Scientist: The target is the bacterial transcription antitermination protein NusB: MGSRRKSRELALQALYQVDLTGDLAEKALYDLKHRNPEDPEMVEFSGVLVNAVITNLDSIDRVIIKAAQNWTMDRMALIDRNIIRLGVAQLQHLEEQVPPKVAIDESIELAKKFGDEESGRFINGVLDKIFKDMEKKER

The starting nanobody, numbered sequentially along its chain, is: QLQLVESGGGLVQAGGSLRLSCTASGSTRSMGWFRQGPGKEREFVAVILVTDDITYYVDSVKGRFTISRDNAKNTLYLQMNSLKSEDTAVYYCAAADRSNGLKEYWGKGTRVTVSS

Predicted complex (target, then binder):
Amino acid sequence: MGSRRKSRELALQALYQVDLTGDLAEKALYDLKHRNPEDPEMVEFSGVLVNAVITNLDSIDRVIIKAAQNWTMDRMALIDRNIIRLGVAQLQHLEEQVPPKVAIDESIELAKKFGDEESGRFINGVLDKIFKDMEKKER
Amino acid sequence: QLQLVESGGGLVQAGGSLRLSCTASGSTRSMGWFRQGPGKEREFVAVILVTDDITYYVDSVKGRFTISRDNAKNTLYLQMNSLKSEDTAVYYCAAADRSNGLKEYWGKGTRVTVSS
């Protein structure tokens, strides 16, 4: 497993924990850095991922709601919505660091590891729709 | 839209004490204190979680600082005792949004200067 895949797993765990328990996202970022001092590149990319979600959360959630017709954020499983948030952050806010295919494929891998039987299909559908909408955007 | 207002900062001699307050305009989930010293990145100081009021502190303040809150007043406190020059910083109050836990609100900060 590559360092960036582990970074995504750590970022997801942080986002999920904050979403579930109400801990502060900034404290979760501090813990992420403090608890993994031996792998600074993994920690750095995890922080980049978490920050991209938190900084752009309103925009990310609006994009998700638009793409996931007939769903609200409240109706999604906590793990699924945070996997999708992480995927959208990579697609829309980290495009210079993460190729779109990688963002989608790694989100499906997170869904396989942490989600339920339906998570992978749902997440793929939402992220694919968002990516296709990005490709159609005109200036 | 949640607003947070800090107060209680000031100039204090090393070994002294200050009590910071942060009043929120409505009910909150977890709340915490962060600080940014001169030329440094913002760092975690203390948090009190919405669940069971569990508290956590950064190691450098354990035993000297106490976080607490009064939910009836929507107010967070930080009692800072045995202050050291390295505690000099702008202290920020933060709170998690009640409806979206990933969304955070921040105060404008209150300055604490510890002189020797």
């Amino acid at each position: 497993m590559g360092s960036r895949r582990k970074s995504r797993e750590l970022a997801l765990q942080a986002l999920y924990q904050v979403d579930l328990t109400g801990d502060l996202a900034e404290k979760a970022l501090y813990d992420l850095k403090h608890r993994n001092p031996e792998d600074p590149e993994m920690v750095e990319f995890s922080g980049v991922l978490v920050n991209a979600v938190i900084t752009n959360l309103d925009s990310i959630d609006r994009v998700i709601i638009k793409a996931a017709q007939n769903w609200t954020m409240d109706r999604m499983a906590l793990i699924d919505r945070n996997i999708i948030r992480l995927g959208v952050a990579q697609l829309q806010h980290l495009e210079e660091q993460v190729p779109p295919k990688v963002a989608i494929d790694e989100s499906i891998e997170l869904a396989k590891k942490f989600g339920d039987e339906e998570s992978g299909r749902f997440i793929n559908g939402v992220l694919d729709k968002i990516f296709k909408d990005m490709e159609k955007k005109e200036r | 839209q949640l607003q947070l207002v800090e107060s209680g900062g000031g100039l204090v001699q090393a070994g002294g004490s200050l009590r910071l307050s942060c009043t929120a305009s409505g009910s909150t989930r977890s709340m915490g204190w962060f600080r940014q010293g001169p030329g440094k990145e913002r760092e975690f100081v203390a948090v009190i979680l919405v669940t069971d009021d569990i508290t956590y502190y950064v190691d450098s303040v354990k035993g000297r600082f106490t976080i607490s809150r009064d939910n009836a007043k929507n107010t967070l406190y930080l009692q800072m005792n045995s202050l050291k020059s390295e505690d000099t910083a702008v202290y920020y109050c933060a709170a998690a949004d009640r409806s979206n836990g990933l969304k955070e609100y921040w105060g404008k900060g209150t300055r604490v200067t510890v002189s020797s």

Colleague: All structures and outcomes here are computed predictions, not measurements.

Scientist: The first round is Y56W. The binder's Tyr56 rests against the target's Lys27. What is the expected binding outcome?

Colleague: Probably greatly diminished binding, so Tyr56 stays. No reliable pose emerges. Tryptophan's larger ring may not fit beside Lys27.

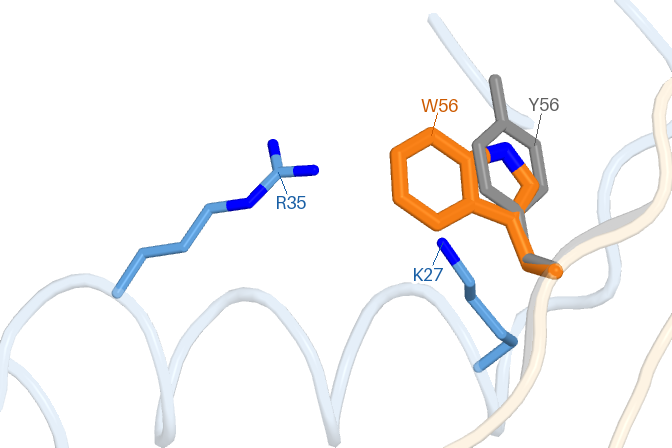
Y56W is overlaid on the parent pose, with the old side chain gray, the new one orange, and target Lys27 and Arg35 blue. The close-ups each come from a single predicted structure, whose polar contacts are dashed; the text goes by what most predictions agree on, which may be fewer bonds.

Scientist: The binder's Ser30 hydrogen-bonds to the backbone of target Gly22 and touches Asp23. Does S30I hurt binding?

Colleague: Yes, predicted binding suffers badly, and serine is kept. The variant cannot be placed with confidence. Isoleucine has no hydroxyl and may crowd this target loop.

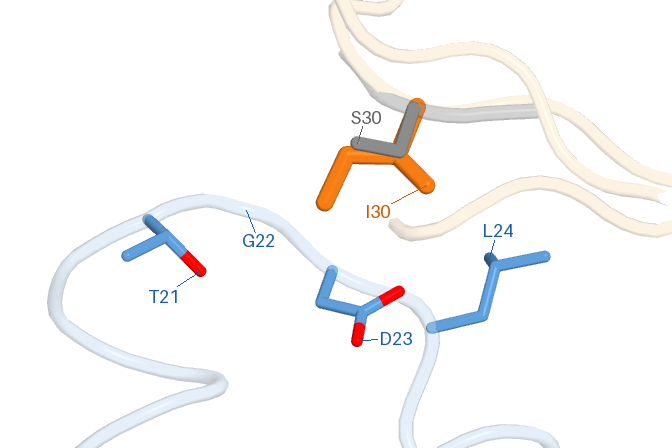
S30I is overlaid on the parent pose beside target Thr21 through Leu24.

Scientist: The binder's Lys103 forms a salt bridge with target Asp58. True or false: K103L would boost affinity.

Colleague: False; predicted affinity falls sharply, so lysine remains. There is no dependable pose, but leucine cannot pair with the acidic Asp58, a likely cause.

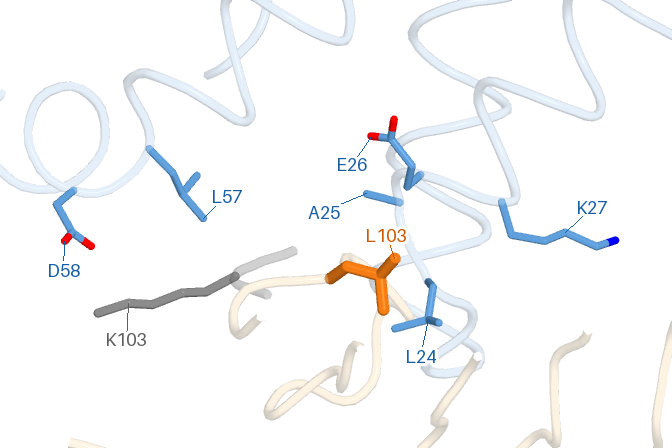
K103L is overlaid on the parent pose near target residues including Leu57 and Asp58.

Scientist: Back to binder Ser30, which contacts target Gly22 and Asp23. What is expected of S30H?

Colleague: Probably much weaker binding, so the parent sequence stands. The binding arrangement is uncertain. Histidine can form hydrogen bonds, which suggests that size matters here as well as polarity.

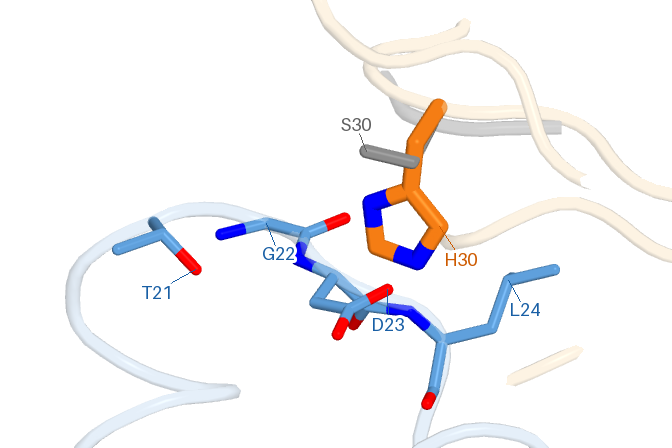
S30H is overlaid on the parent pose beside target Thr21 through Leu24.

Scientist: The binder's Glu104 touches target Leu24 and Ala25, hydrogen-bonds to the backbone of Ala25 and Glu26, and lies near Glu26's negative charge. Does E104Q hurt binding?

Colleague: No, it is predicted to help, and it joins the parent sequence. Gln104 keeps the Leu24 and Ala25 interactions, though not the bond to Glu26. A neutral amide of similar shape probably relieves the repulsion between the two glutamates.

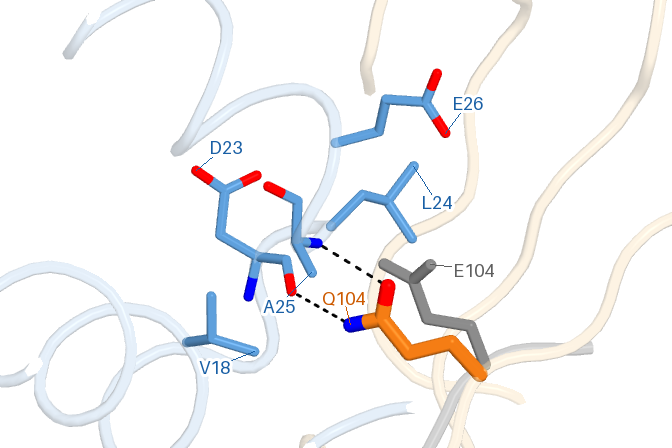
E104Q is shown with target Val18 and Asp23 through Glu26.

Scientist: The binder's Met31 only grazes target Leu24. True or false: M31G would raise affinity.

Colleague: False; computed affinity goes down, and methionine stays. Gly31 also just brushes Leu24, but binder Arg29, Ser30 and Val47 lose their packing against target Gly22, Asp23 and Leu24, respectively. Glycine may loosen the structure that positions them.

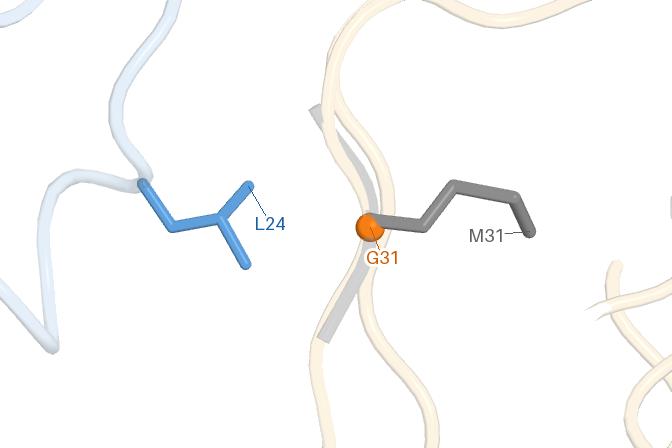
M31G is shown with target Leu24.

Scientist: The binder's Leu102 nestles among target Val18, Asp19, Ile54, Leu57 and Arg85, all in helices. What is the expected outcome of L102I?

Colleague: Probably a large loss of binding, so leucine is retained. Ile102 reaches Val18, Ile54 and Leu57 but misses Asp19 and Arg85. Both side chains are hydrophobic and equal in size, so branching nearer the backbone seems to fit poorly.

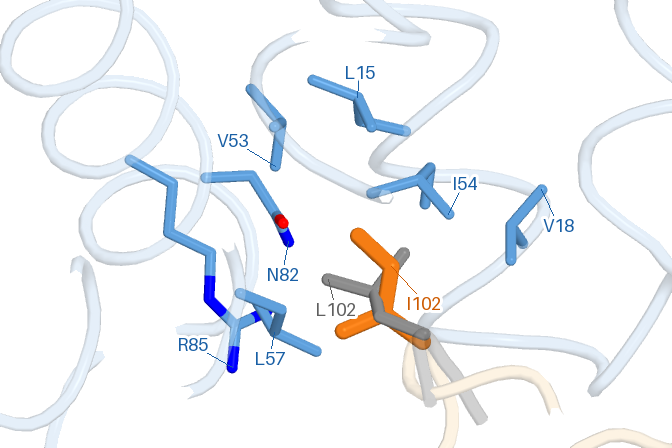
L102I is shown among target residues including Val18, Ile54, Leu57 and Arg85.

Scientist: Does L102K, replacing that same leucine between the target's helices, hurt binding?

Colleague: Yes, severely in the prediction, and the substitution is dropped. No trustworthy pose results. Lysine would presumably bring a positive charge into a largely hydrophobic patch, close to target Arg85.

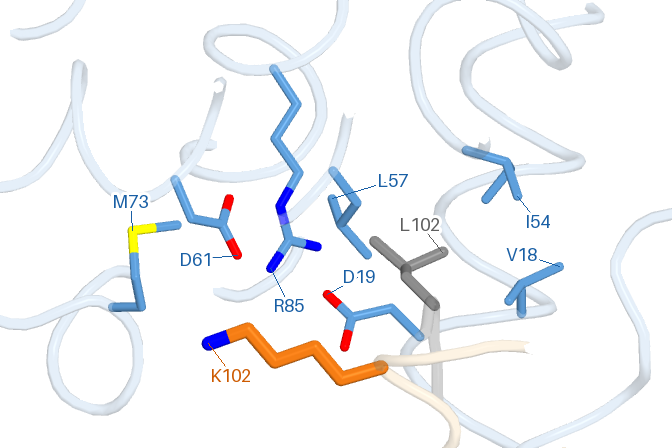
L102K is shown among target residues including Val18, Asp19, Ile54, Leu57 and Arg85.

Scientist: The binder's Leu49 lies against target Asp23. True or false: L49R would boost affinity.

Colleague: True, predicted affinity goes up, and the parent sequence now carries E104Q and L49R. Arg49 makes only glancing contact with Asp23, while binder Gln104 gains contact with target Ile54. A positive charge near aspartate is plausibly favorable, though this round's contacts do not establish that.

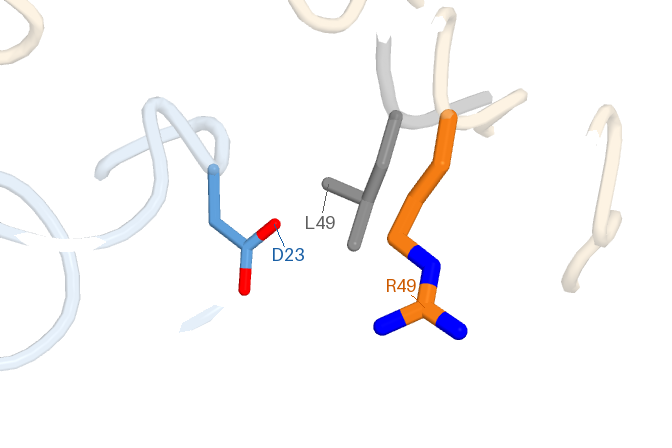
L49R is shown with target Asp23.

Scientist: The binder's Ala95 hardly reaches target Leu24. What should we expect from A95M?

Colleague: Probably diminished binding, so alanine stays. Met95 still only skims Leu24, and a backbone-to-backbone hydrogen bond between binder Ser30 and target Gly22 disappears. The added bulk may disturb the binder locally, but the contacts leave the cause unclear.

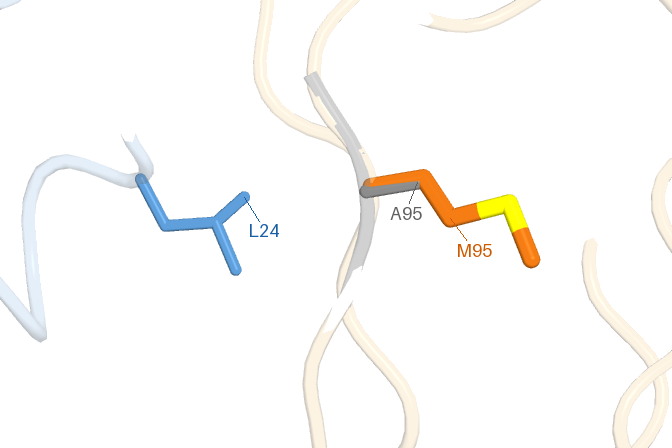
A95M is shown with target Leu24.

Scientist: Next door, binder Ala96 sits against target Gly22. Does A96S hurt binding?

Colleague: No, modelled binding improves, and A96S enters the parent sequence. Ser96 keeps the contact and adds a hydrogen bond to Gly22's backbone, the likely benefit of its small hydroxyl group. Binder Ser30 gains contact with target Leu24 but loses its backbone-to-backbone bond to Gly22, so that loss alone probably does not explain the previous round.

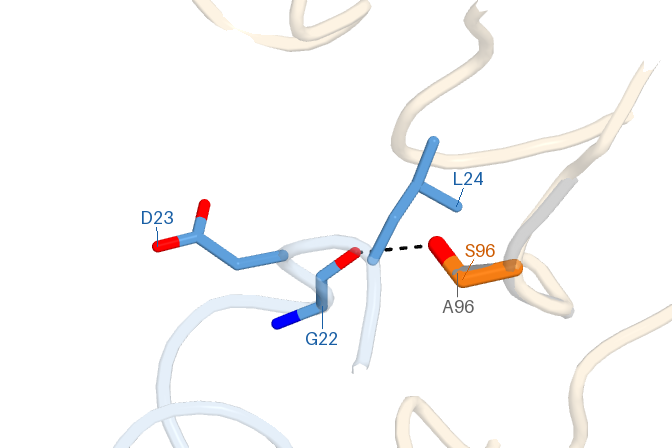
A96S is shown with target Gly22, Asp23 and Leu24.

Scientist: The binder's Gln104 now hydrogen-bonds to the backbone of target Asp23 and Ala25, and touches Leu24, Ala25 and Ile54. True or false: Q104F would increase affinity.

Colleague: False; expected affinity drops steeply, so glutamine remains. The prediction settles on no reliable pose. Phenylalanine's ring cannot supply those hydrogen bonds and may be too bulky.

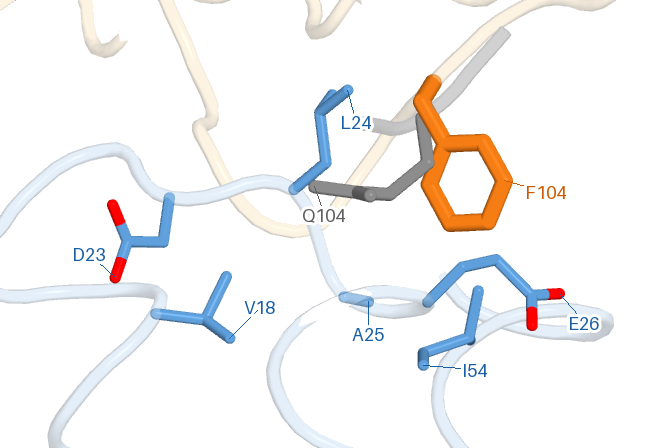
Q104F is overlaid on the parent pose near target Val18, Asp23 through Glu26, and Ile54.

Scientist: The binder's Ala94 touches target Leu24. What is the expected outcome of A94V?

Colleague: Probably weaker binding, leaving the parent sequence unchanged. Val94 still touches Leu24, so the contacts offer no explanation. The space may simply suit a smaller side chain.

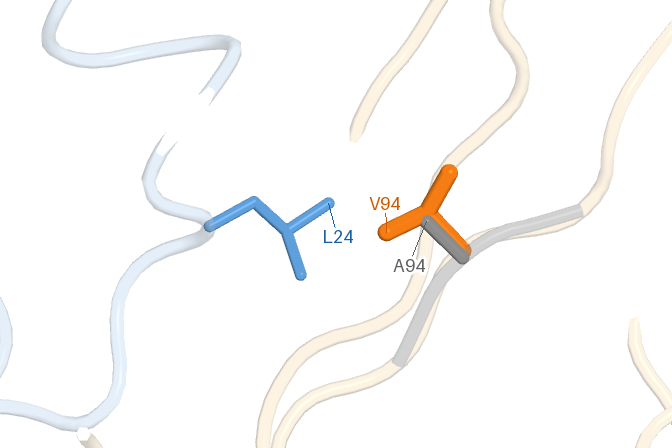
A94V is shown with target Leu24.

Scientist: The binder's Ser30 still hydrogen-bonds to the backbone of target Gly22 and now rests on Leu24. Does S30L hurt binding?

Colleague: Yes, predicted binding is far weaker, and serine stays. Leu30 touches Gly22 and Asp23 without the hydrogen bond, and binder Gln104 loses contact with target Ile54. Together with isoleucine and histidine, this suggests the loop prefers a small hydrogen-bonding partner.

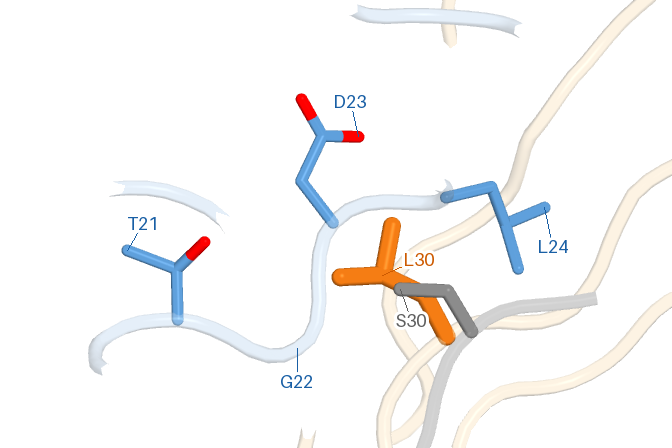
S30L is shown with target Thr21 through Leu24.

Scientist: The binder's Leu102 still contacts target Val18, Asp19, Ile54, Leu57 and Arg85. True or false: L102V would boost affinity.

Colleague: False; computed affinity falls a long way, so leucine is kept. Val102 holds on to Val18, Asp19 and Leu57 but loses Ile54 and Arg85. A new hydrogen bond from binder Arg29 to the backbone of target Thr21 apparently cannot compensate. Valine is probably too short and, like isoleucine, branches too early.

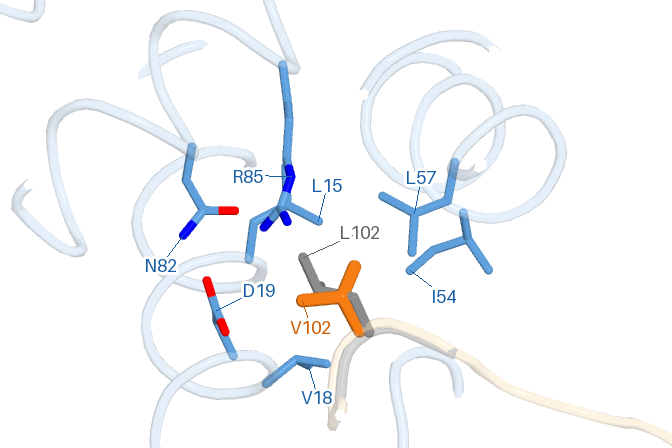
L102V is shown among target residues including Val18, Asp19, Ile54, Leu57 and Arg85.

Scientist: Which variant ranks highest overall?

Colleague: The one combining E104Q, L49R and A96S. It is predicted to bind far better than the start, with a confidently modelled interface. Its sequence is: QLQLVESGGGLVQAGGSLRLSCTASGSTRSMGWFRQGPGKEREFVAVIRVTDDITYYVDSVKGRFTISRDNAKNTLYLQMNSLKSEDTAVYYCAASDRSNGLKQYWGKGTRVTVSS

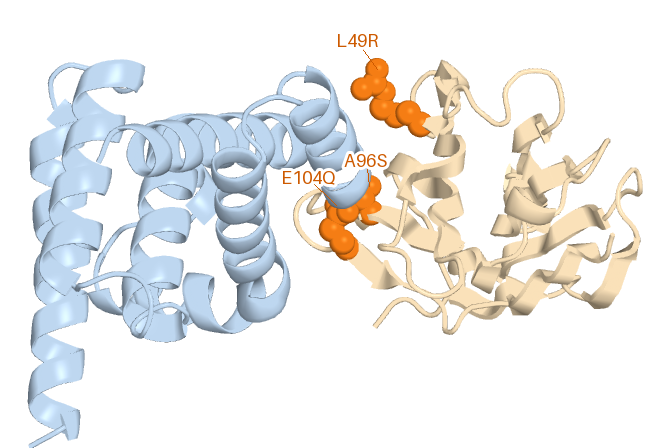
The whole final complex shows the target in pale blue and the binder in pale orange, with Arg49, Ser96 and Gln104 as orange spheres.

Scientist: What does this target want from a binder?

Colleague: Along the target's Gly22 to Ala25 stretch, the predictions favor hydrogen bonds to the backbone, from small serines at binder positions 30 and 96 and a neutral glutamine at 104. For the helical patch around target Val18, Ile54, Leu57 and Arg85, they favor leucine at binder position 102, even over its close relatives.

They also favor complementary charges. In the final model, binder Lys103 and Arg49 form salt bridges with target Asp58 and Asp23, while binder Glu41 and Arg42, neither varied here, pair with target Lys33 and Glu26. The binder's aromatic Phe34, Phe44, Tyr56 and Trp106 cover target Leu24, Glu26, Lys27 and Tyr30, though only Tyr56 is varied.

On the binder, the predictions argue against extra bulk at 30, 56, 94 and 95, glycine at 31, lysine or early branching at 102, losing the positive charge at 103, and an acidic or aromatic side chain at 104.